# Reading a minibinder interface with a DUF2384 domain-containing protein

The target, a DUF2384 domain-containing protein from Comamonadaceae: MDQAFRASGGIAGSDEVTALLRRHTDQPISVLARWIVDRDVLCFHWQSRSMLPLFQFDPHTLTPRQPVVAVLGELAPALSDWEIALWFARCNPWLDDAAPVDAIDVDQRAVYEAARVDRYLIHG

The starting minibinder, 74 residues long: MENFQILYQLLLENPDDIPNPEVRRLLRILKSRFPGKPASEVNFDADERKIMRKMIAFLKADADAAERARARRR

The two are predicted to dock like this:
Amino acid sequence: MDQAFRASGGIAGSDEVTALLRRHTDQPISVLARWIVDRDVLCFHWQSRSMLPLFQFDPHTLTPRQPVVAVLGELAPALSDWEIALWFARCNPWLDDAAPVDAIDVDQRAVYEAARVDRYLIHG
Amino acid sequence: MENFQILYQLLLENPDDIPNPEVRRLLRILKSRFPGKPASEVNFDADERKIMRKMIAFLKADADAAERARARRR
């Protein structure tokens, strides 16, 4: 899992994300908890820790990137956060074999449409 | 969708970042119910789900207040 996101900034523990958020809010755990409950971010168990891929955050504001949030909204009814993370990391035929994590900075609409197609193929 | 195991793990991992005394109190109650268990192995009964929902309500209110306070300053 951590190798899959290495080029896009890696994955971080919730303690590391909380420390970064402290520079932007006095309530980092409350803010992060709300994002997780609202499905605005991916967060999954990895090696007995809560882990978050960093590509999903704007690096300047440390808030969830809206193009990623839109993709999460499309895939979450069908896939777990772990499965969505793998979806982002793996080459996608609808994106000319680019991984969605790499393509989302180039063509966020194409990534969103790929998510819609893949959701349909999962559920029909 | 309620993501209780992830949220419980989050609170266990970040005890020093929980300033709300009600959340700290409720978390202590939950911890006493699951001694030595990792969050991935915990199953929440009806009472424990009520405790989780109370903590979530407090956390959401605190997040909303923090966002309003930040917006007023910048």

The site centres on a target helix bearing hydrophobic Ile29, Leu32, Ala33, Ile36 and Val37 alongside charged Arg34 and Asp38. The binder's first helix lies against this patch and reaches target His45 and Ser50 on nearby strands. Its third helix covers the side bearing the charges.

All structures and outcomes here are computed predictions, with no experiment to confirm them. Each mutant is made from, and compared with, the best design so far, called the working design.

## 1. Glutamine 5 to methionine, glutamate 13 to tyrosine

This mutant is predicted to be a far worse binder, and is set aside. Binder Glu13 hydrogen-bonds to target Ser14 and Ser50, whereas tyrosine only grazes target Ser48. Binder Met5 settles against target His45 as Ile6 loses that contact. The lost serine bonds are a likely cost, although neither change is tested alone.

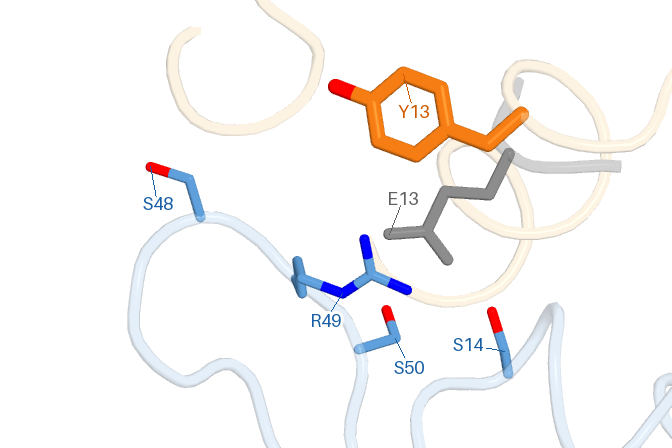
Glutamate 13 to tyrosine, with the old side chain gray, the new one orange, and target Ser14, Ser48, Arg49 and Ser50 blue. Only one of the repeated predictions is pictured each time, with dashes for its possible hydrogen bonds; a bond that most other predictions lack is treated as absent in the text.

## 2. Isoleucine 6 to alanine, leucine 11 to methionine

With the binder altered this way, its predicted grip stays about as it was, and the working design stands. Alanine gives up isoleucine's packing against target Ile36, Cys43, Phe44 and His45. Meanwhile, binder Met11 packs against target Ile29 and binder Leu10 reaches Ile36, which may compensate.

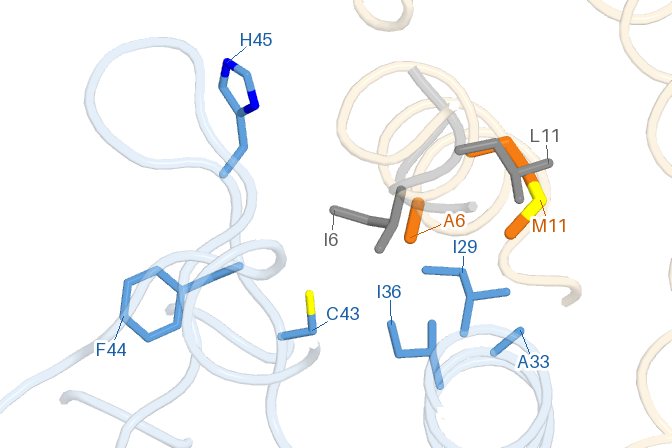
Isoleucine 6 to alanine and leucine 11 to methionine, near target Ile29, Ile36 and Phe44.

## 3. Leucine 11 to isoleucine, aspartate 64 to asparagine

Introducing these changes is expected to leave binding roughly intact, and neither is kept. Either residue at position 11 only brushes target Ile29. Neutral asparagine loses the salt bridge to target Arg34, perhaps affordably because binder Glu67 also pairs with that arginine.

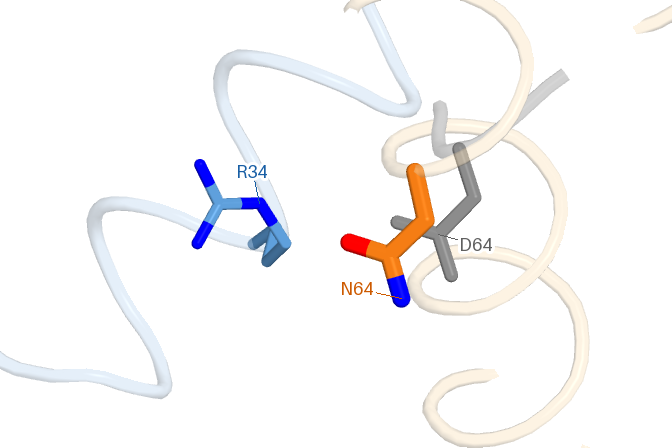
Aspartate 64 to asparagine, beside target Arg34.

## 4. Isoleucine 6 to leucine, arginine 70 to alanine

The modelled interaction with the target is essentially unaffected, so the working design stays. Leucine still covers target Cys43, Phe44 and His45, though not Ile36. Alanine loses arginine's hydrogen bond to the backbone of target His24, which appears to contribute little.

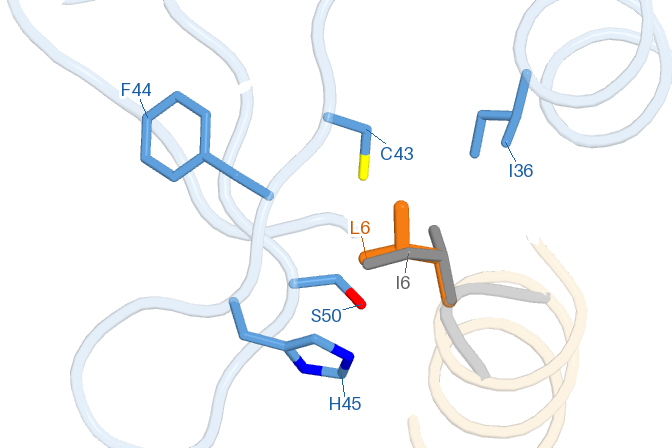
Isoleucine 6 to leucine, near target Ile36, Cys43, Phe44 and His45.

## 5. Asparagine 3 to glutamine, isoleucine 6 to leucine

Predicted affinity for this pair is improved, and the mutant becomes the working design. Binder Asn3 hardly reaches target Ile36. Glutamine, one methylene longer, hydrogen-bonds to that residue's backbone and to target Asp81, while lying against Ile36, Val37 and Arg39. Binder Leu6 keeps most of isoleucine's packing. Since leucine also appears in the neutral mutant 4, glutamine is the likelier source of the gain.

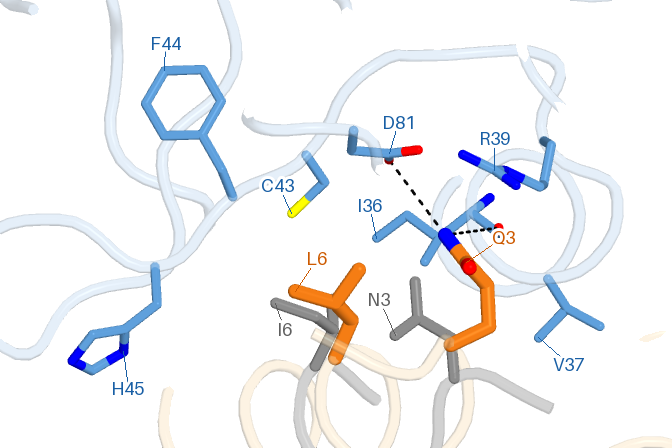
Asparagine 3 to glutamine and isoleucine 6 to leucine, near target Ile36, Arg39, Phe44 and Asp81.

## 6. Isoleucine 56 to glutamate, aspartate 64 to threonine

The prediction marks this pair as probably neutral, and it is not adopted. Binder Glu56 still rests on target Val37 but brings a like charge near Asp38. Threonine replaces the salt bridge to target Arg34 with a hydrogen bond. Both look unfavorable, so the contacts do not readily explain the tolerance.

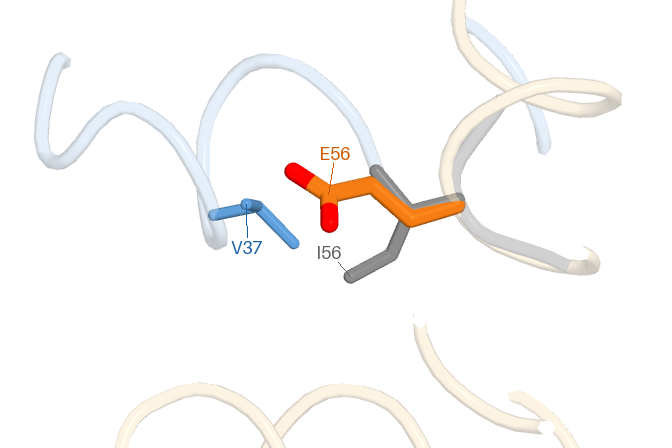
Isoleucine 56 to glutamate, beside target Val37.

## 7. Glutamine 3 to aspartate, leucine 59 to tyrosine

These changes greatly loosen the binder's predicted grip and are dropped. Aspartate forms a salt bridge with target Arg39 but loses glutamine's hydrogen bonds and packing, and binder Leu6 leaves target Cys43 and Phe44. Tyrosine retains target Ser30 and Ala33 and adds Ile29. A charge pair seems a poor substitute for glutamine's fit, though tyrosine's bulk may also cost something.

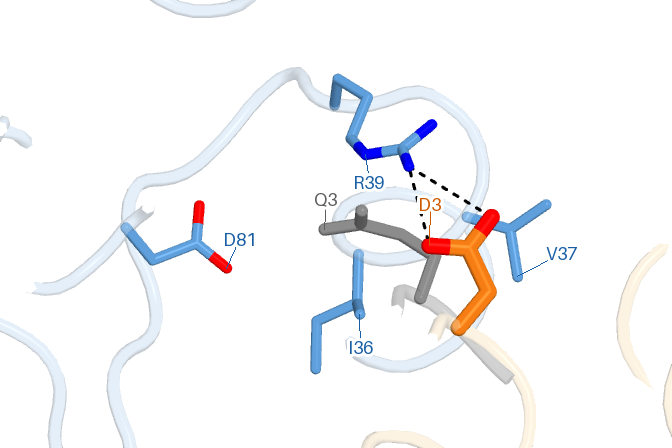
Glutamine 3 to aspartate, near target Ile36, Val37, Arg39 and Asp81.

## 8. Glutamine 3 to alanine, arginine 70 to asparagine

Introducing this pair is predicted to lower binding, so the working design stands. Binder Asn70 preserves the hydrogen bond to the backbone of target His24. Alanine, with no polar side chain, loses the bonds to target Ile36 and Asp81 and merely skims Ile36, which points to position 3 as the cause.

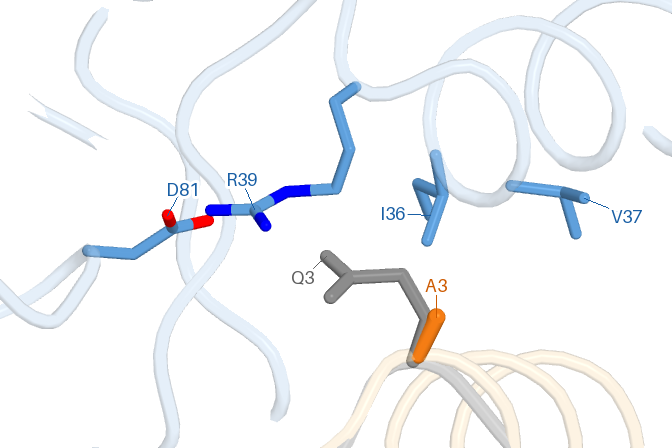
Glutamine 3 to alanine, near target Ile36, Val37, Arg39 and Asp81.

## 9. Serine 40 to glutamine, leucine 59 to isoleucine

The computed interaction between this mutant and the target is about the same, and neither change is kept. Isoleucine, similar to leucine in size and hydrophobicity, still covers target Ser30 and Ala33. Binder Gln40 gains a hydrogen bond to target His45, possibly offset by lost packing elsewhere, including that of binder Met1 on the same histidine.

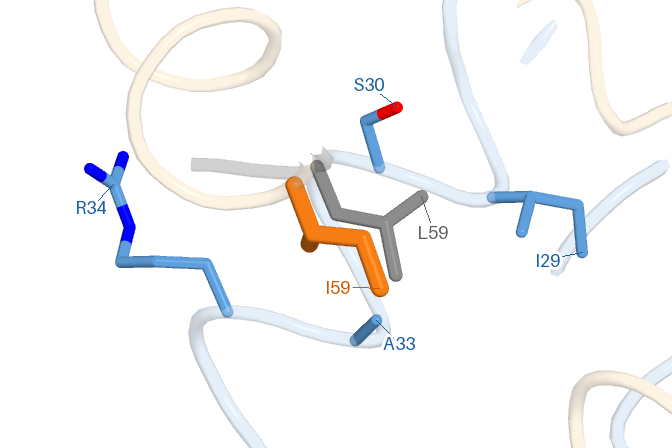
Leucine 59 to isoleucine, near target Ile29, Ser30, Ala33 and Arg34.

## 10. Alanine 66 to tyrosine, arginine 70 to threonine

Predicted affinity for this mutant is compromised, and it is discarded. Tyrosine trades alanine's contact with target Gln27 for packing on Thr25 and Val31 and a hydrogen bond to the His24 backbone. Threonine loses arginine's bond to that backbone. With gains as well as losses, the contacts offer no clear explanation.

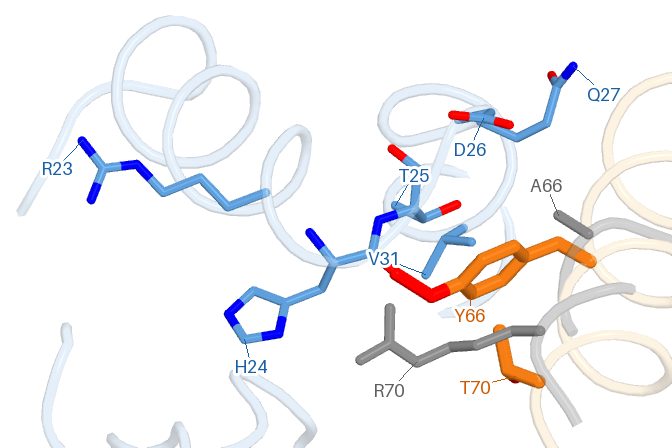
Alanine 66 to tyrosine and arginine 70 to threonine, near target His24, Thr25, Gln27 and Val31.

## 11. Glutamine 3 to glutamate, leucine 7 to asparagine

This mutant is modelled as a much worse binder and is not kept. Glutamate has glutamine's length but lacks its amide donor, so it probably cannot satisfy the target's Ile36 backbone or acidic Asp81. It only grazes Val37. Binder Asn7 also loses target Val37 and places a polar group against Ala33. Either change could hurt.

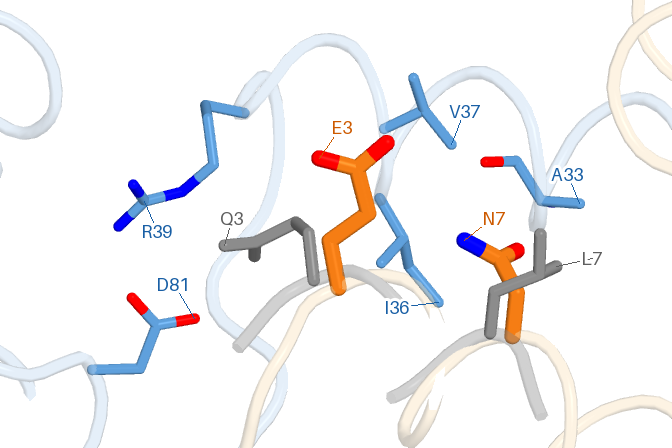
Glutamine 3 to glutamate and leucine 7 to asparagine, near target Ala33, Ile36, Val37 and Asp81.

## 12. Methionine 1 to glutamine, leucine 59 to asparagine

Altered this way, the binder has a looser predicted grip, and the working design stays. Binder Gln1 loses methionine's contact with target His45. Asparagine keeps target Ala33 but not Ser30, and neighboring binder Lys60 stops packing against target Arg34. Lost nonpolar contact at either position could account for the decline.

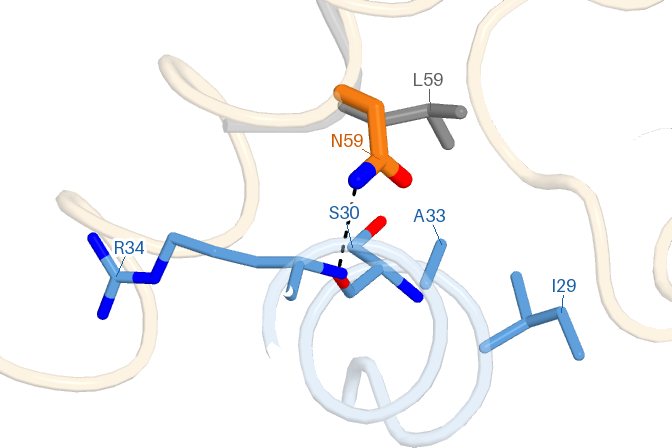
Leucine 59 to asparagine, near target Ser30, Ala33 and Arg34.

## 13. Leucine 10 to phenylalanine, arginine 70 to tyrosine

Introducing these aromatic residues leaves predicted binding about level, and neither is retained. Phenylalanine keeps target Ile29, Leu32 and Ala33 and adds Ser14 and Ile36. However, binder Gln3 and Leu6 stop packing against Ile36, so the ring may simply take over their share. Tyrosine rests against target His24 in place of arginine's hydrogen bond.

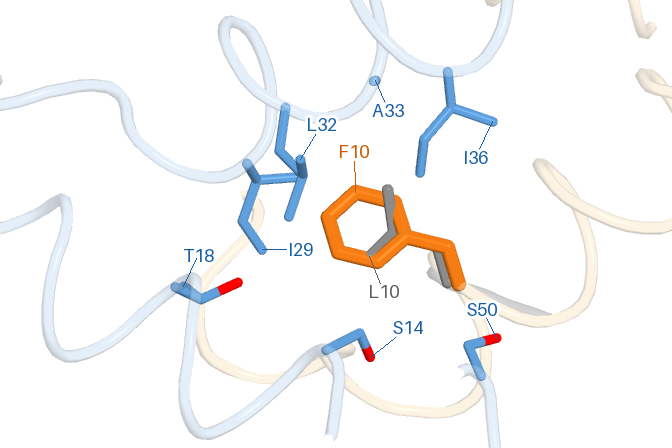
Leucine 10 to phenylalanine, near target Ile29, Leu32, Ala33 and Ile36.

## 14. Leucine 10 to phenylalanine, lysine 60 to arginine

The modelled interaction is again largely unaffected, leaving the working design in place. Phenylalanine gains target Ile36 as binder Gln3 and Leu6 lose their packing there, repeating the previous exchange. Arginine preserves the positive charge and the salt bridge to target Asp38, though not lysine's packing against Arg34.

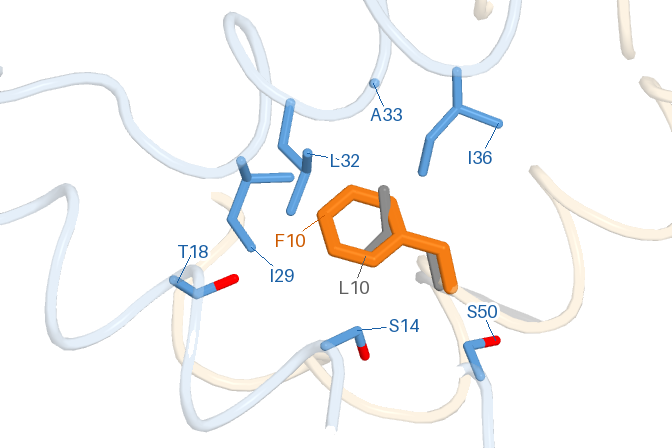
Leucine 10 to phenylalanine, with target Ser14, Ile29, Leu32, Ala33 and Ile36.

## 15. Methionine 1 to histidine, leucine 7 to tryptophan

Computed affinity for this pair is severely compromised, and both changes are dropped. Binder His1 loses methionine's contact with target His45. Tryptophan meets target Ala33 and Val37 as leucine does, but binder Gln3 loses its backbone bond to target Ile36 and its packing on Ile36 and Arg39. The large ring plausibly displaces this glutamine, one helical turn away.

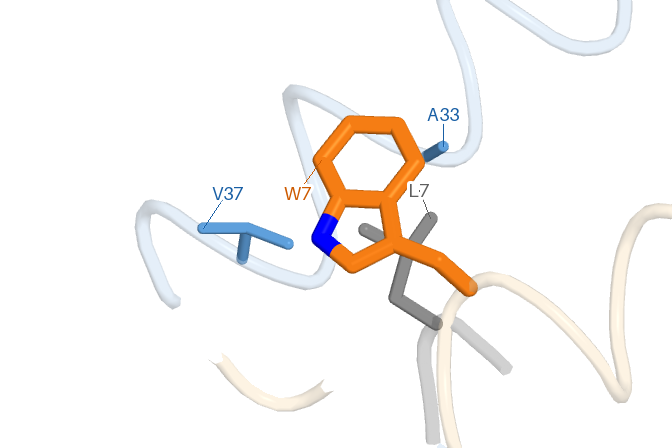
Leucine 7 to tryptophan, beside target Ala33 and Val37.

## 16. Arginine 70 to threonine, arginine 73 to tyrosine

This pair is predicted to be about neutral and is not carried forward. The hydrogen bond to target His24 and a glancing contact with Asp26 disappear, and neither new residue steadily engages the target. These arginines seem dispensable, which casts suspicion on the tyrosine in mutant 10.

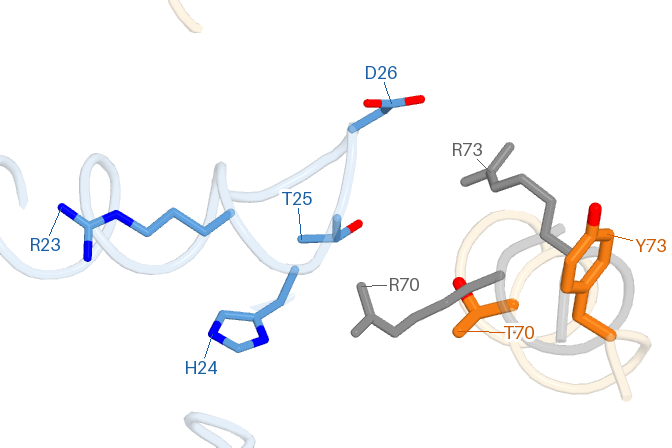
Arginine 70 to threonine and arginine 73 to tyrosine, near target His24 and Asp26.

## 17. Asparagine 14 to histidine, proline 19 to glutamine

These changes tighten the binder's predicted grip, and the mutant becomes the working design. Both lie in the loop after the first helix. Histidine keeps asparagine's hydrogen bond to target Ser14 and contact with Ile29, and adds packing against Ser14 and Asp15. Proline scarcely meets target Gln27, whereas glutamine hydrogen-bonds to it and to the Asp26 backbone. Both seem suited to this polar rim, and their contributions cannot be separated.

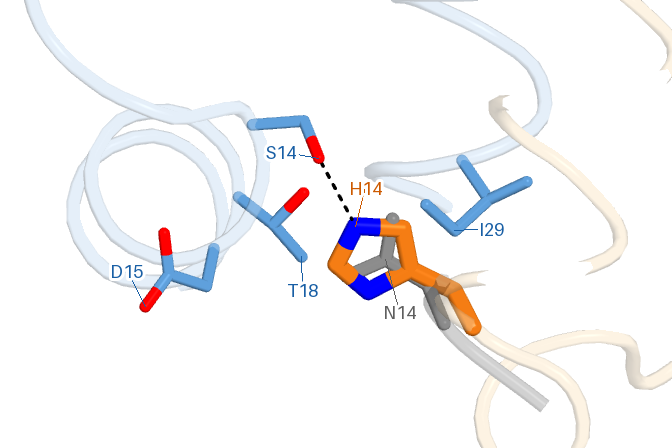
Asparagine 14 to histidine, near target Ser14, Asp15, Thr18 and Ile29.

## 18. Leucine 59 to alanine, lysine 60 to methionine

Introducing this pair is expected to lower binding sharply, so it is set aside. Alanine touches target Ser30 but no longer reaches Ala33. Methionine lies against target Arg34 but has no charge to pair with Asp38. Binder Gln3 also loses its packing, suggesting that the disturbance spreads to the first helix.

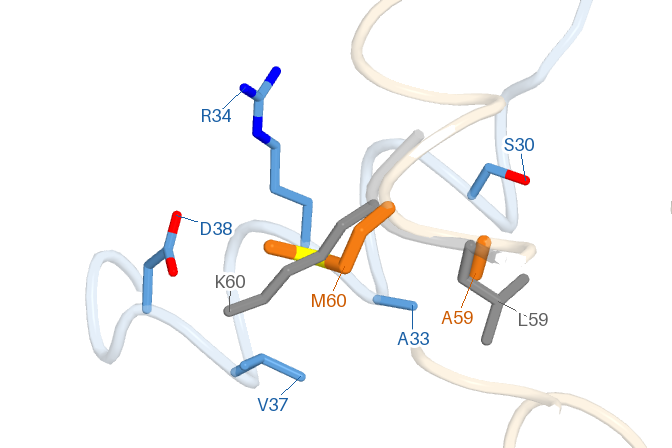
Leucine 59 to alanine and lysine 60 to methionine, near target Ser30, Ala33, Arg34 and Asp38.

## 19. Glutamine 3 to asparagine, aspartate 17 to alanine

The predicted interaction suffers, and the working design stands. The shorter asparagine touches target Arg39 but loses the hydrogen bonds to Ile36 and Asp81, consistent with a need for glutamine's reach. Alanine keeps target Ile29 but gives up aspartate's salt bridge to Arg22, which may add to the loss.

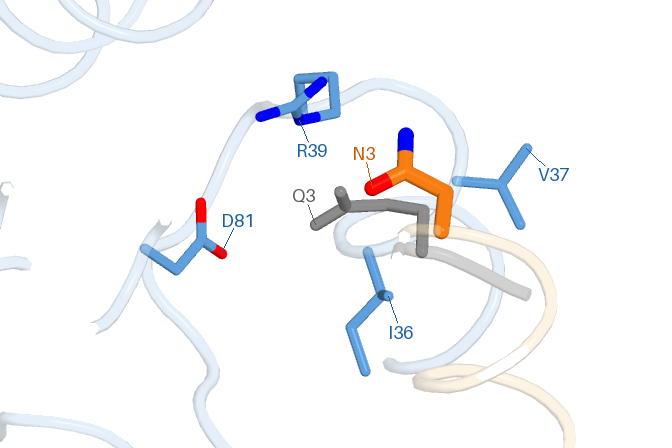
Glutamine 3 to asparagine, near target Ile36, Val37, Arg39 and Asp81.

## The resulting design

The best design overall: MEQFQLLYQLLLEHPDDIQNPEVRRLLRILKSRFPGKPASEVNFDADERKIMRKMIAFLKADADAAERARARRR

It carries asparagine 3 to glutamine and isoleucine 6 to leucine from mutant 5, with asparagine 14 to histidine and proline 19 to glutamine from mutant 17. It is predicted to bind far better than the starting design, and its interface is modelled with confidence.

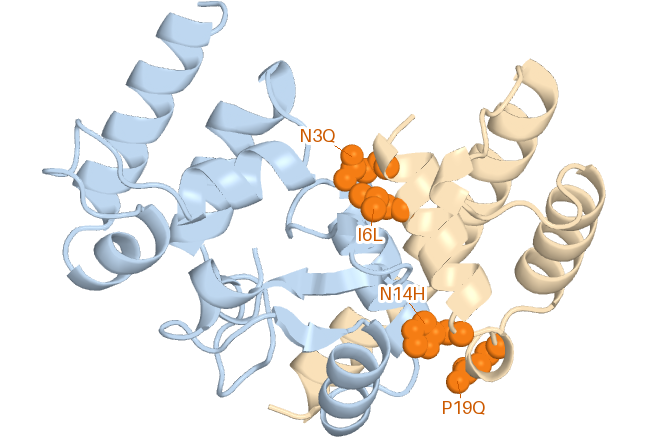
The final complex, with the target pale blue, the binder pale orange, and side chains that differ from the start as orange spheres.

## What this target wants from a binder

Because the changes come in pairs, preferences at single positions are inferences. The predictions most consistently favor glutamine at binder position 3, where a long, neutral amide reaches both the target's Ile36 backbone and Asp81. Mutants that shorten it or make it acidic all fare worse.

Over the target's hydrophobic helix, the predictions favor medium-sized nonpolar side chains: leucine at binder position 7, and leucine or isoleucine at 59. Position 10 accepts leucine or phenylalanine, and position 6 is fairly tolerant.

Around this core, they favor polar partners: binder Glu13 for target Ser14 and Ser50, binder His14 and Gln19 together for the rim, and a positive residue at binder position 60 for target Asp38. Binder Asp17 may help by pairing with target Arg22. Binder positions 56, 64, 70 and 73 appear more forgiving.

The changes to avoid, on these predictions, are tryptophan or asparagine at binder position 7, tyrosine at 13 or 66, a small, polar or aromatic residue at 59, and loss of the charge at 60. An added contact seems to offer little when it displaces those of its neighbors.